Nanobody binding to the ATP synthase delta subunit of Clostridium botulinum

The site on this target, the delta subunit of Clostridium botulinum ATP synthase, mixes lysines and acidic residues with scattered nonpolar side chains across helices and strands. A binder must bury nonpolar surface without stranding the charges around it. All structures and binding effects described here are computed, not measured.

Target sequence: MYEYLDRRYALALYEVAEENNKVDEYLKDLKEVVNIIKNSEDICKILKHPEINTSRKKEIFTELFKDKVDDKILSFLLVLIEKDRILYLEEKLKEMEKIYLEKNNMILANVKTVIPLLKEEREELIEKLGNKYNKKIILEEEIDKSIIGGVYVRVGDDVLDGTLSTRLKDIKKMMLKRE

Starting nanobody, numbered sequentially along the chain: QVQLQESGGGLVQAGGSLTLSCAVSGLTFLIYLEGWFRQAPGKEREFVAAISSSGRSTYYTDSVKGRFTISRDNAKNTVFLQMNSLKPEDTAVYYCAAQNLFSTGKVDRPESYGYWGQGTQVTVSS

The predicted pose of the binder on its target:
């Protein structure tokens, strides 16, 4: 139920962002607000405080974020406060991010390696994953010297293993030669 | 894809200053947060500072507040770390790192950063 409501709010905001050609800006504004809230104990206390009413919460958020975010983002925050949904702002952001990825035919991939990927290895990995998923790959790289086998790849919910071995095996061989 | 390249490291006397640069290339529009971590020999990678893509939010670890300033030039896709009043304890390899829009972790956790530079050595002599 709440996931359905999160997507409804996210889609509405996304459509406004598309109409104004500001999708990137709205995502970044919303992300920045989420991070400010997450890093402030005081803001969290205000939002949960039983003696601070909705009108007062709106005033506080207006003062905090006026001129810091697009006015449509501020309006969205105030609607969430009115509907008692502001504590789930990050979930709305995640749904808006999903919509972005869907509309742009993109998928996230995380690769963990013992040593950094070379440019050629990175390009080959992106190409193989793109062909596998028929999507544009947004690759994140992480060095983890504790991993066994030299390479670990996650794409969306998939963890790639030996059963996808032809595409991953060549990259593992290239990296193992360099160790 | 996103690539990060640090520059500006070197040897400096205690009390001196140094400016690190991080050039960002590739899919730069996806980047939300850029920051600096450092790693001294035998120690874990430690958060130093970060800045949002808008420049409106900055973050610092307590030990560098008042001495280091993070800034950015979005026209050049470059992030700077101005390091003043340097101490021998600041000696480390400094890494530029970035989070894309879709990262869910905290600003000060290395596992929240999906893009890393190669590192640049900063050495502060007594």
């Amino acid at each position: 139920m709440y996931e359905y409501l999160d997507r409804r709010y996210a889609l509405a905001l996304y459509e406004v962002a598309e109409e104004n050609n500001k999708v990137d800006e709205y995502l970044k504004d919303l992300k920045e607000v989420v991070n400010i809230i997450k890093n402030s104990e005081d803001i969290c206390k205000i939002l949960k405080h039983p003696e601070i009413n909705t009108s007062r919460k709106k005033e506080i958020f207006t003062e905090l974020f006026k001129d810091k975010v697009d006015d449509k983002i501020l309006s969205f925050l105030l609607v969430l406060i009115e509907k008692d949904r502001i504590l789930y702002l990050e979930e709305k952001l995640k749904e808006m991010e999903k919509i972005y990825l869907e509309k742009n035919n993109m998928i996230l991939a995380n690769v963990k390696t013992v040593i950094p990927l070379l440019k050629e290895e990175r390009e080959e990995l992106i190409e193989k994953l793109g062909n596998k998923y028929n999507k544009k790959i947004i690759l994140e790289e992480e060095i983890d010297k504790s991993i066994i086998g030299g390479v670990y790849v996650r794409v969306g919910d998939d963890v790639l293993d030996g059963t996808l071995s032809t595409r991953l095996k060549d990259i593992k061989k290239m990296m193992l030669k360099r160790e | 894809q996103v690539q990060l390249q640090e520059s500006g490291g070197g040897l400096v006397q205690a009390g001196g200053s140094l400016t690190l640069s991080c050039a960002v290339s590739g899919l730069t529009f996806l980047i939300y947060l850029e920051g600096w971590f450092r790693q001294a020999p035998g120690k874990e990678r430690e958060f130093v500072a970060a800045i949002s893509s808008s420049g409106r939010s900055t973050y610092y670890t307590d030990s560098v507040k008042g001495r280091f300033t993070i800034s950015r030039d979005n026209a050049k896709n470059t992030v700077f770390l101005q390091m003043n009043s340097l101490k021998p304890e600041d000696t480390a390899v400094y890494y530029c790192a970035a989070q894309n829009l879709f990262s869910t972790g905290k600003v000060d956790r290395p596992e929240s950063y999906g893009y890393w530079g190669q590192g640049t050595q900063v050495t502060v002599s007594s």

Initially, the binder's CDR2 hydrogen-bonds to target E32, CDR1 lies near target K28 and K31, and CDR3 spans the helices and the strand containing target E140. Each step is compared with the baseline, the best design so far.

Step 1. With S53E, Y59Q and Y113H, the predicted interaction suffers greatly. The original residues only graze the target, at K28, N35/N39 and E141 respectively. The variant cannot be placed reliably, and such slight starting contacts do not explain why. The baseline stays.

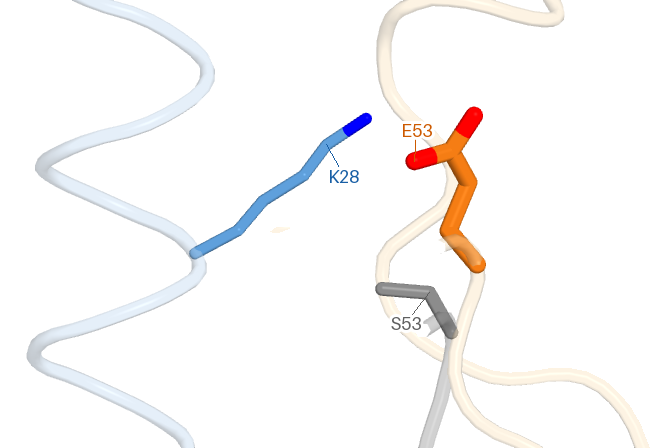
S53E near target K28, with the old side chain gray, the new one orange and target residues blue. Here and below, any dashes link polar atoms that lie close in one sampled model; the text goes by what most predictions agree on, which may be fewer bonds.

Step 2. The binder carrying F29P and L101F underperforms the baseline in predicted binding. P29 keeps the backbone hydrogen bond to target K28. In CDR3, F101 retains the leucine's contacts with target L27 and K28 and extends to K31, L93 and E97. However, binder G114 and Y115 lose their hydrogen bonds to the backbone of target E141 and L139, which may outweigh the added packing. Neither change is kept.

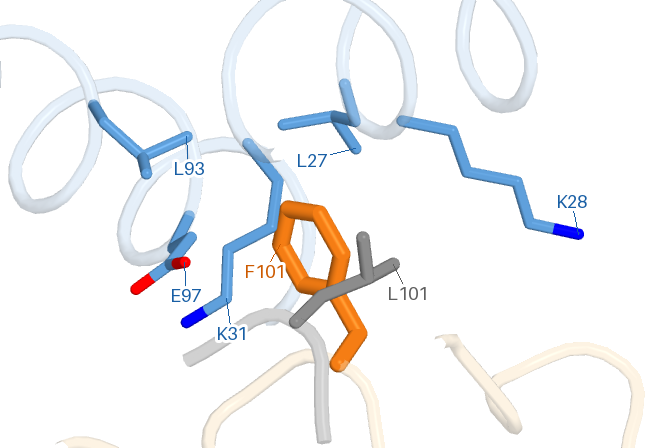
L101F among target L27, K28, K31, L93 and E97.

Step 3. Predicted affinity following Y59R and L101N is much lower, and no dependable binding mode emerges. Asparagine puts a polar amide where leucine rested against target L27 and K28, plausibly a poor exchange, but the new CDR2 charge near target N35 and N39 could also contribute. Both are dropped.

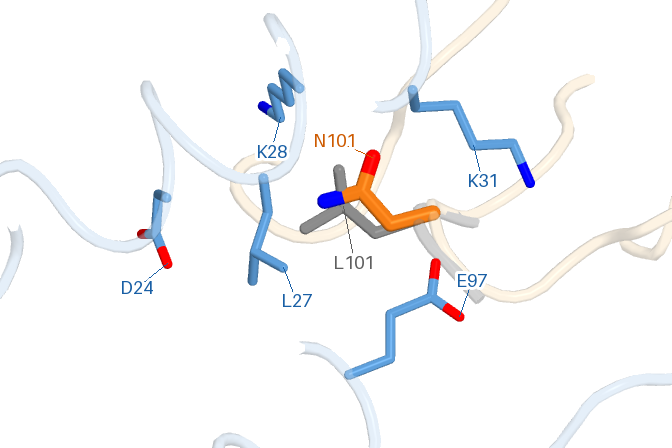
L101N near target L27, K28, K31 and E97.

Step 4. Combining Y59L, L101F and G114L severely weakens the modelled interaction and leaves the binder's position uncertain. Binder G114 pairs backbone to backbone with target E141, and leucine may not permit the conformation that glycine adopts there. Its effect cannot be separated from the other two, and the baseline stands.

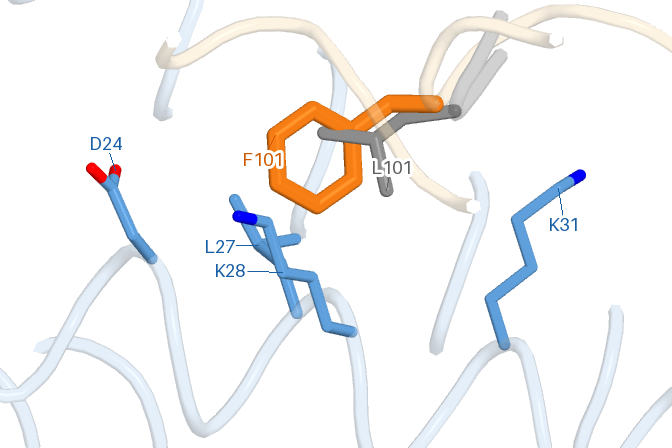
L101F near target D24, L27, K28 and K31.

Step 5. The Y32L, S54H and G105D variant falls far short of the baseline in predicted binding and has no trustworthy placement. It removes two hydroxyls that form hydrogen bonds, from binder Y32 to target N35 and from binder S54 to target E32. It also adds a charge at a position skirting target K38. Any of these could matter, and none is retained.

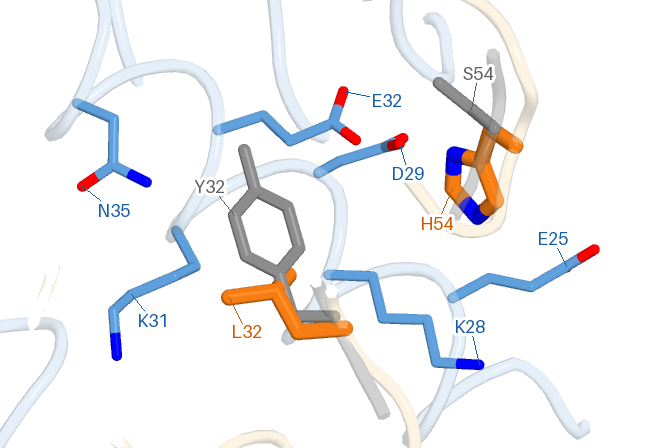
Y32L and S54H near target K28, K31, E32 and N35.

Step 6. Computed affinity with L101F alone is lower. The ring adds contacts with target K31 and E97 to those with L27 and K28, but binder N100 and G114 lose hydrogen bonds to target E140 and E141. As in step 2, a larger residue in this helix position appears to pull CDR3 from the strand. The baseline is unchanged.

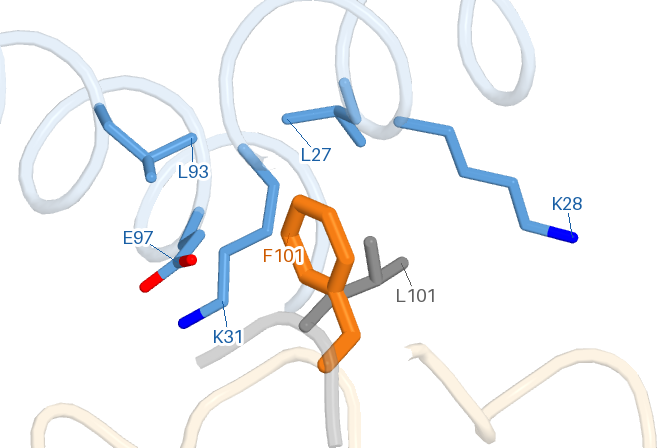
L101F beside target L27, K28, K31, L93 and E97.

Step 7. With F29Y, Y32L and L101W, the predicted interaction deteriorates sharply and no credible complex forms. Tryptophan may crowd the space by target L27 and K28, while L32 again cannot supply tyrosine's hydrogen bond to target N35. Individual effects are unresolved, and all three changes are discarded.

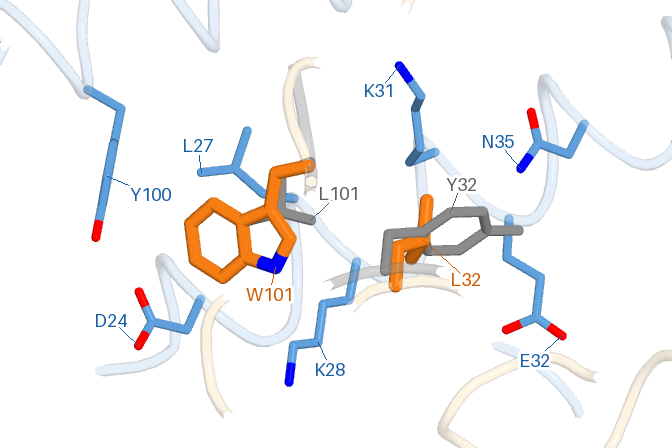
L101W and Y32L near target L27, K28, K31, E32 and N35.

Step 8. The binder carrying L101F and F102Y outperforms the baseline in predicted binding. F101 leaves target L27 and K28 for target E97, Y100 and L101, a patch previously covered by binder F102. Y102 retains contact with target E97 and L108. Binder F29 now lies against target Y100, though it loses its backbone bond to target K28.

Since L101F alone is unfavorable, F102Y makes the difference in this background. Its hydroxyl may prefer the patch's polar rim, making room for the neighboring ring. The pair becomes the baseline.

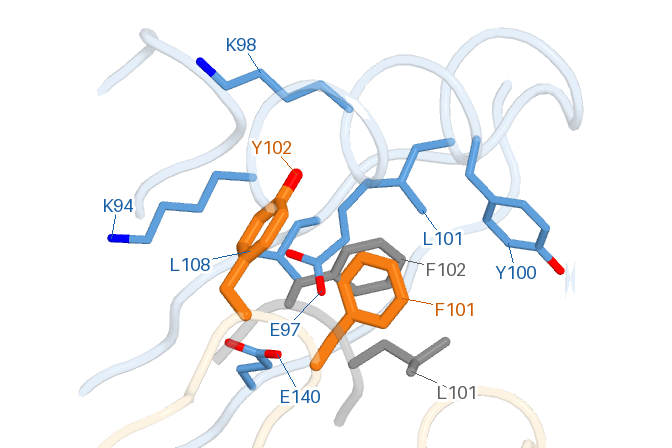
F102Y and L101F with target E97, Y100, L101 and L108.

Step 9. Predicted affinity following L30P is higher. This CDR1 position trades target I138 for target D24, L27, K28 and Y100, including helix surface vacated in step 8, while binder F29 takes over I138. Proline's compact ring probably fits this surface and stiffens the loop. The gain comes despite lost hydrogen bonds from binder Q1 to target I137 and binder S52 to target E32. P30 is carried forward.

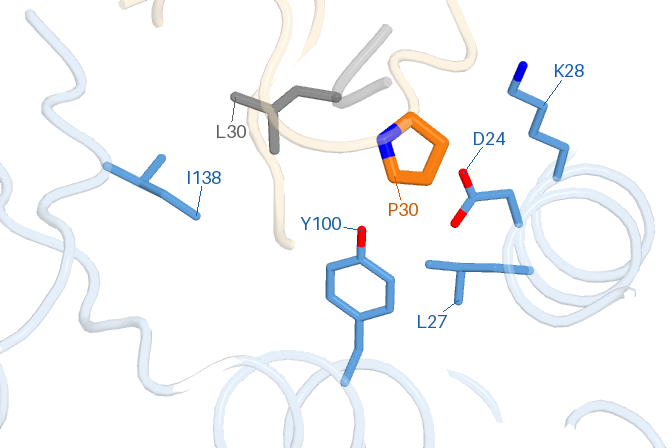
L30P with target D24, L27, K28, Y100 and I138.

Step 10. Under Y32L, K106R and Y113F, the modelled interaction suffers heavily and the binding geometry is unresolved. Binder Y32 rests on target K31, E32 and N35, whereas the other two positions are peripheral. Loss of that ring is the likeliest cause, although Y32L is never tested alone. The baseline holds.

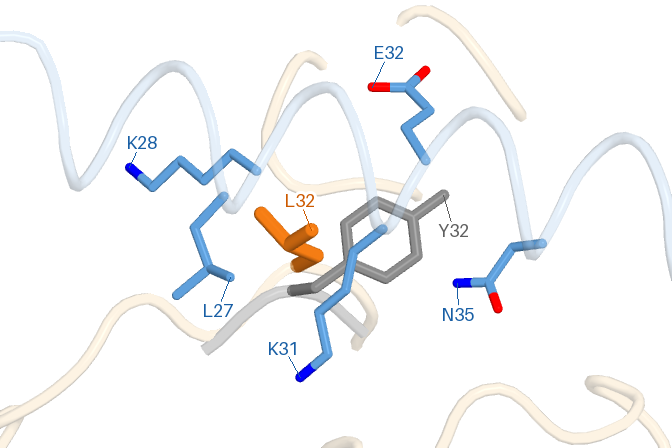
Y32L near target K28, K31, E32 and N35.

Step 11. The S53K, G105A and K106Y variant is predicted to bind far less well, with no reliable orientation. Lysine at binder position 53 may repel target K28, which the serine touches. The two CDR3 positions only brush target K38 and N39, so their role is unclear. None is kept.

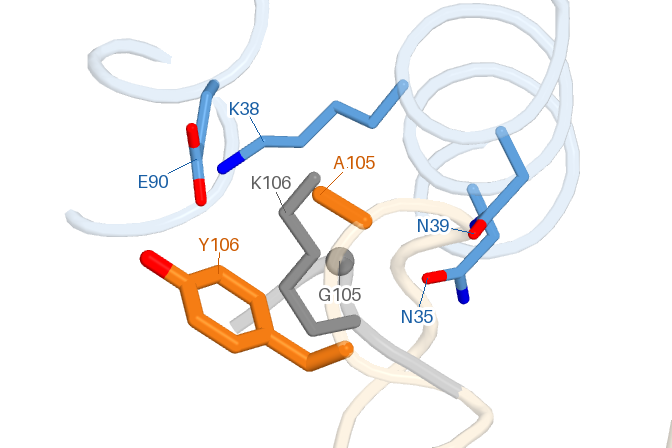
K106Y and G105A near target N35, K38 and N39, with the variant laid onto the earlier design's pose.

Step 12. Computed affinity after S53W and T104G is much lower, and the complex is poorly defined. Tryptophan adds bulk beside target K28. Binder T104 bonds to target K38 through its backbone, which glycine could also do, but added flexibility may unsettle CDR3. Both changes are rejected.

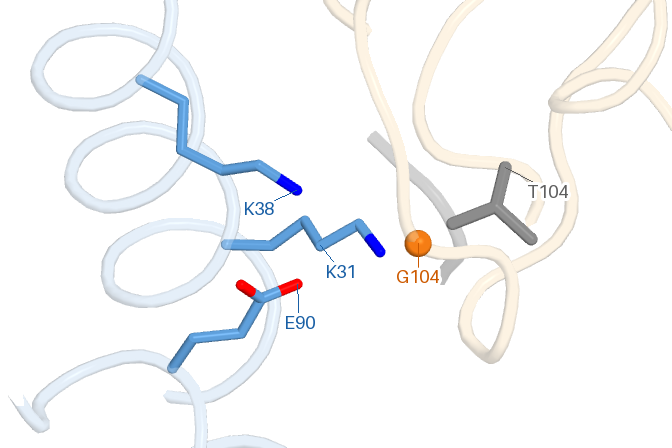
T104G near target K31, K38 and E90.

Step 13. With S53W alone, the predicted interaction suffers. Tryptophan touches target K28 just as serine does, so the contacts do not account for the loss. The decline is smaller than in step 12, suggesting that T104G adds to the penalty there. Serine stays.

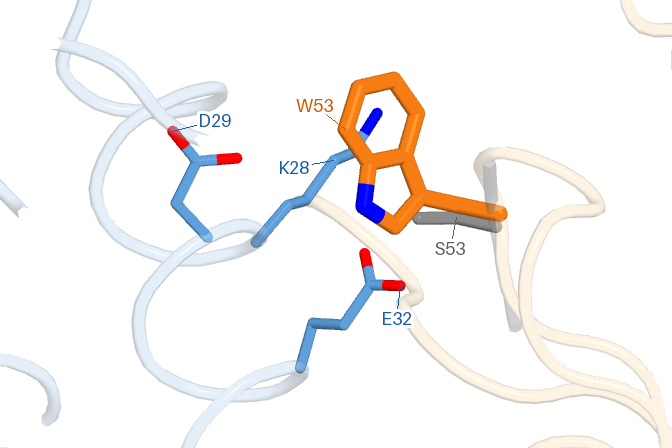
S53W near target K28, D29 and E32.

Step 14. The binder carrying F29H, T104R and Y115F surpasses the baseline in predicted binding. H29 preserves contact with target Y100 and I138. R104 keeps the backbone bond to target K38 and reaches E90 and K94, though the latter shares its charge. F115 gives up a hydrogen bond to target E140 but still lies against it and gains the nonpolar I138. Binder Y32 also shifts toward target L27 and hydrogen-bonds to target E97. This step cannot apportion the credit, and all three changes enter the baseline.

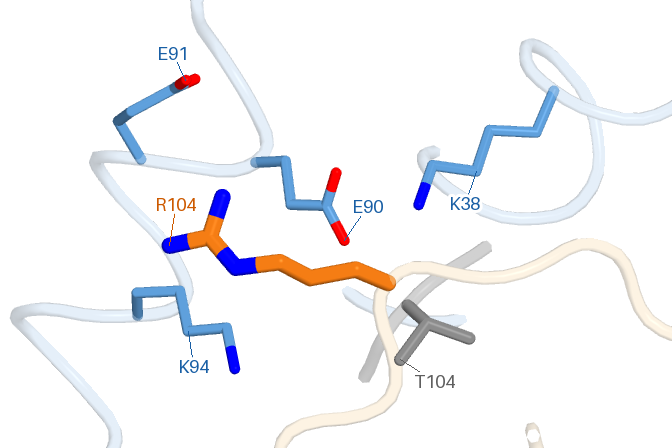
T104R with target K38, E90, E91 and K94.

Step 15. Predicted affinity following the reversion R104T is essentially unchanged. Threonine loses the contacts with target K38 and E90 but also relieves the like-charge approach to K94, while binder S103 exchanges a hydrogen bond to target K31 for one to E97. The previous gain therefore probably comes from F29H, Y115F or both. The baseline keeps R104.

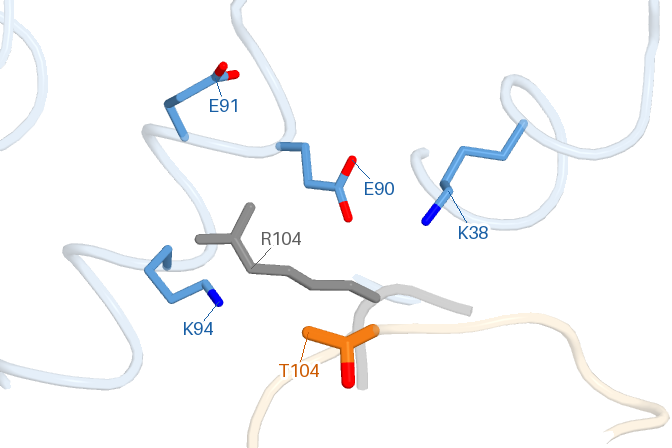
R104T near target K38, E90, E91 and K94.

Step 16. With S53F and G105L, the modelled interaction is about the same. F53 still touches target K28, and L105 remains at the fringe of target K38. Both larger side chains are tolerated together without finding new partners, and neither is adopted.

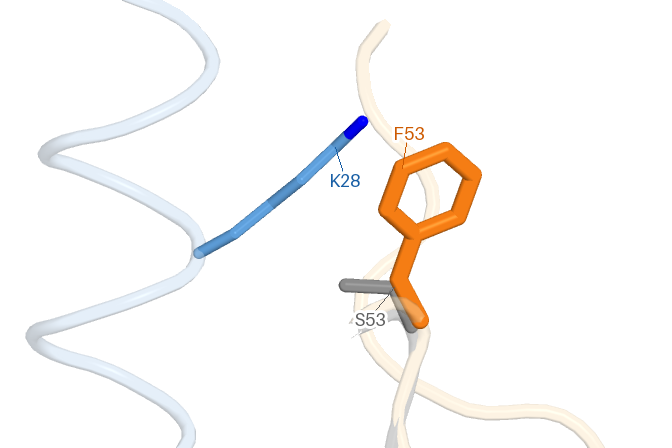
S53F beside target K28.

The best design overall is that of step 14, carrying F29H, L30P, L101F, F102Y, T104R and Y115F. It is predicted to bind far better than the starting nanobody, with a confidently modelled interface.

Final sequence: QVQLQESGGGLVQAGGSLTLSCAVSGLTHPIYLEGWFRQAPGKEREFVAAISSSGRSTYYTDSVKGRFTISRDNAKNTVFLQMNSLKPEDTAVYYCAAQNFYSRGKVDRPESYGFWGQGTQVTVSS

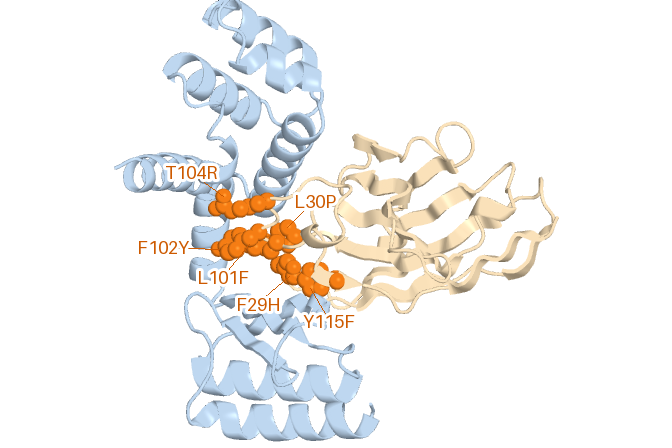
The final complex, with the target pale blue, the binder pale orange and side chains differing from the start as orange spheres.

The predictions favor paired aromatics in CDR3, with binder F101 and Y102 covering target E97, Y100, L101 and L108. In CDR1, they favor proline at position 30 against target D24, K28 and Y100, and retention of Y32, whose ring and hydroxyl both find partners. Rings at binder positions 29 and 115 flank target I138. The favored design also preserves small hydroxyl residues at 52, 54 and 57 for target E32, and G114 for backbone pairing with target E141.

The predictions argue against F101 without Y102 and against tryptophan at binder position 53. With less certainty, because they occur only in combinations, they also disfavor leucine at 32, glycine at 104 and charged residues at 53. Arginine at 104, or added bulk at 53 and 105 together, brings no clear predicted benefit.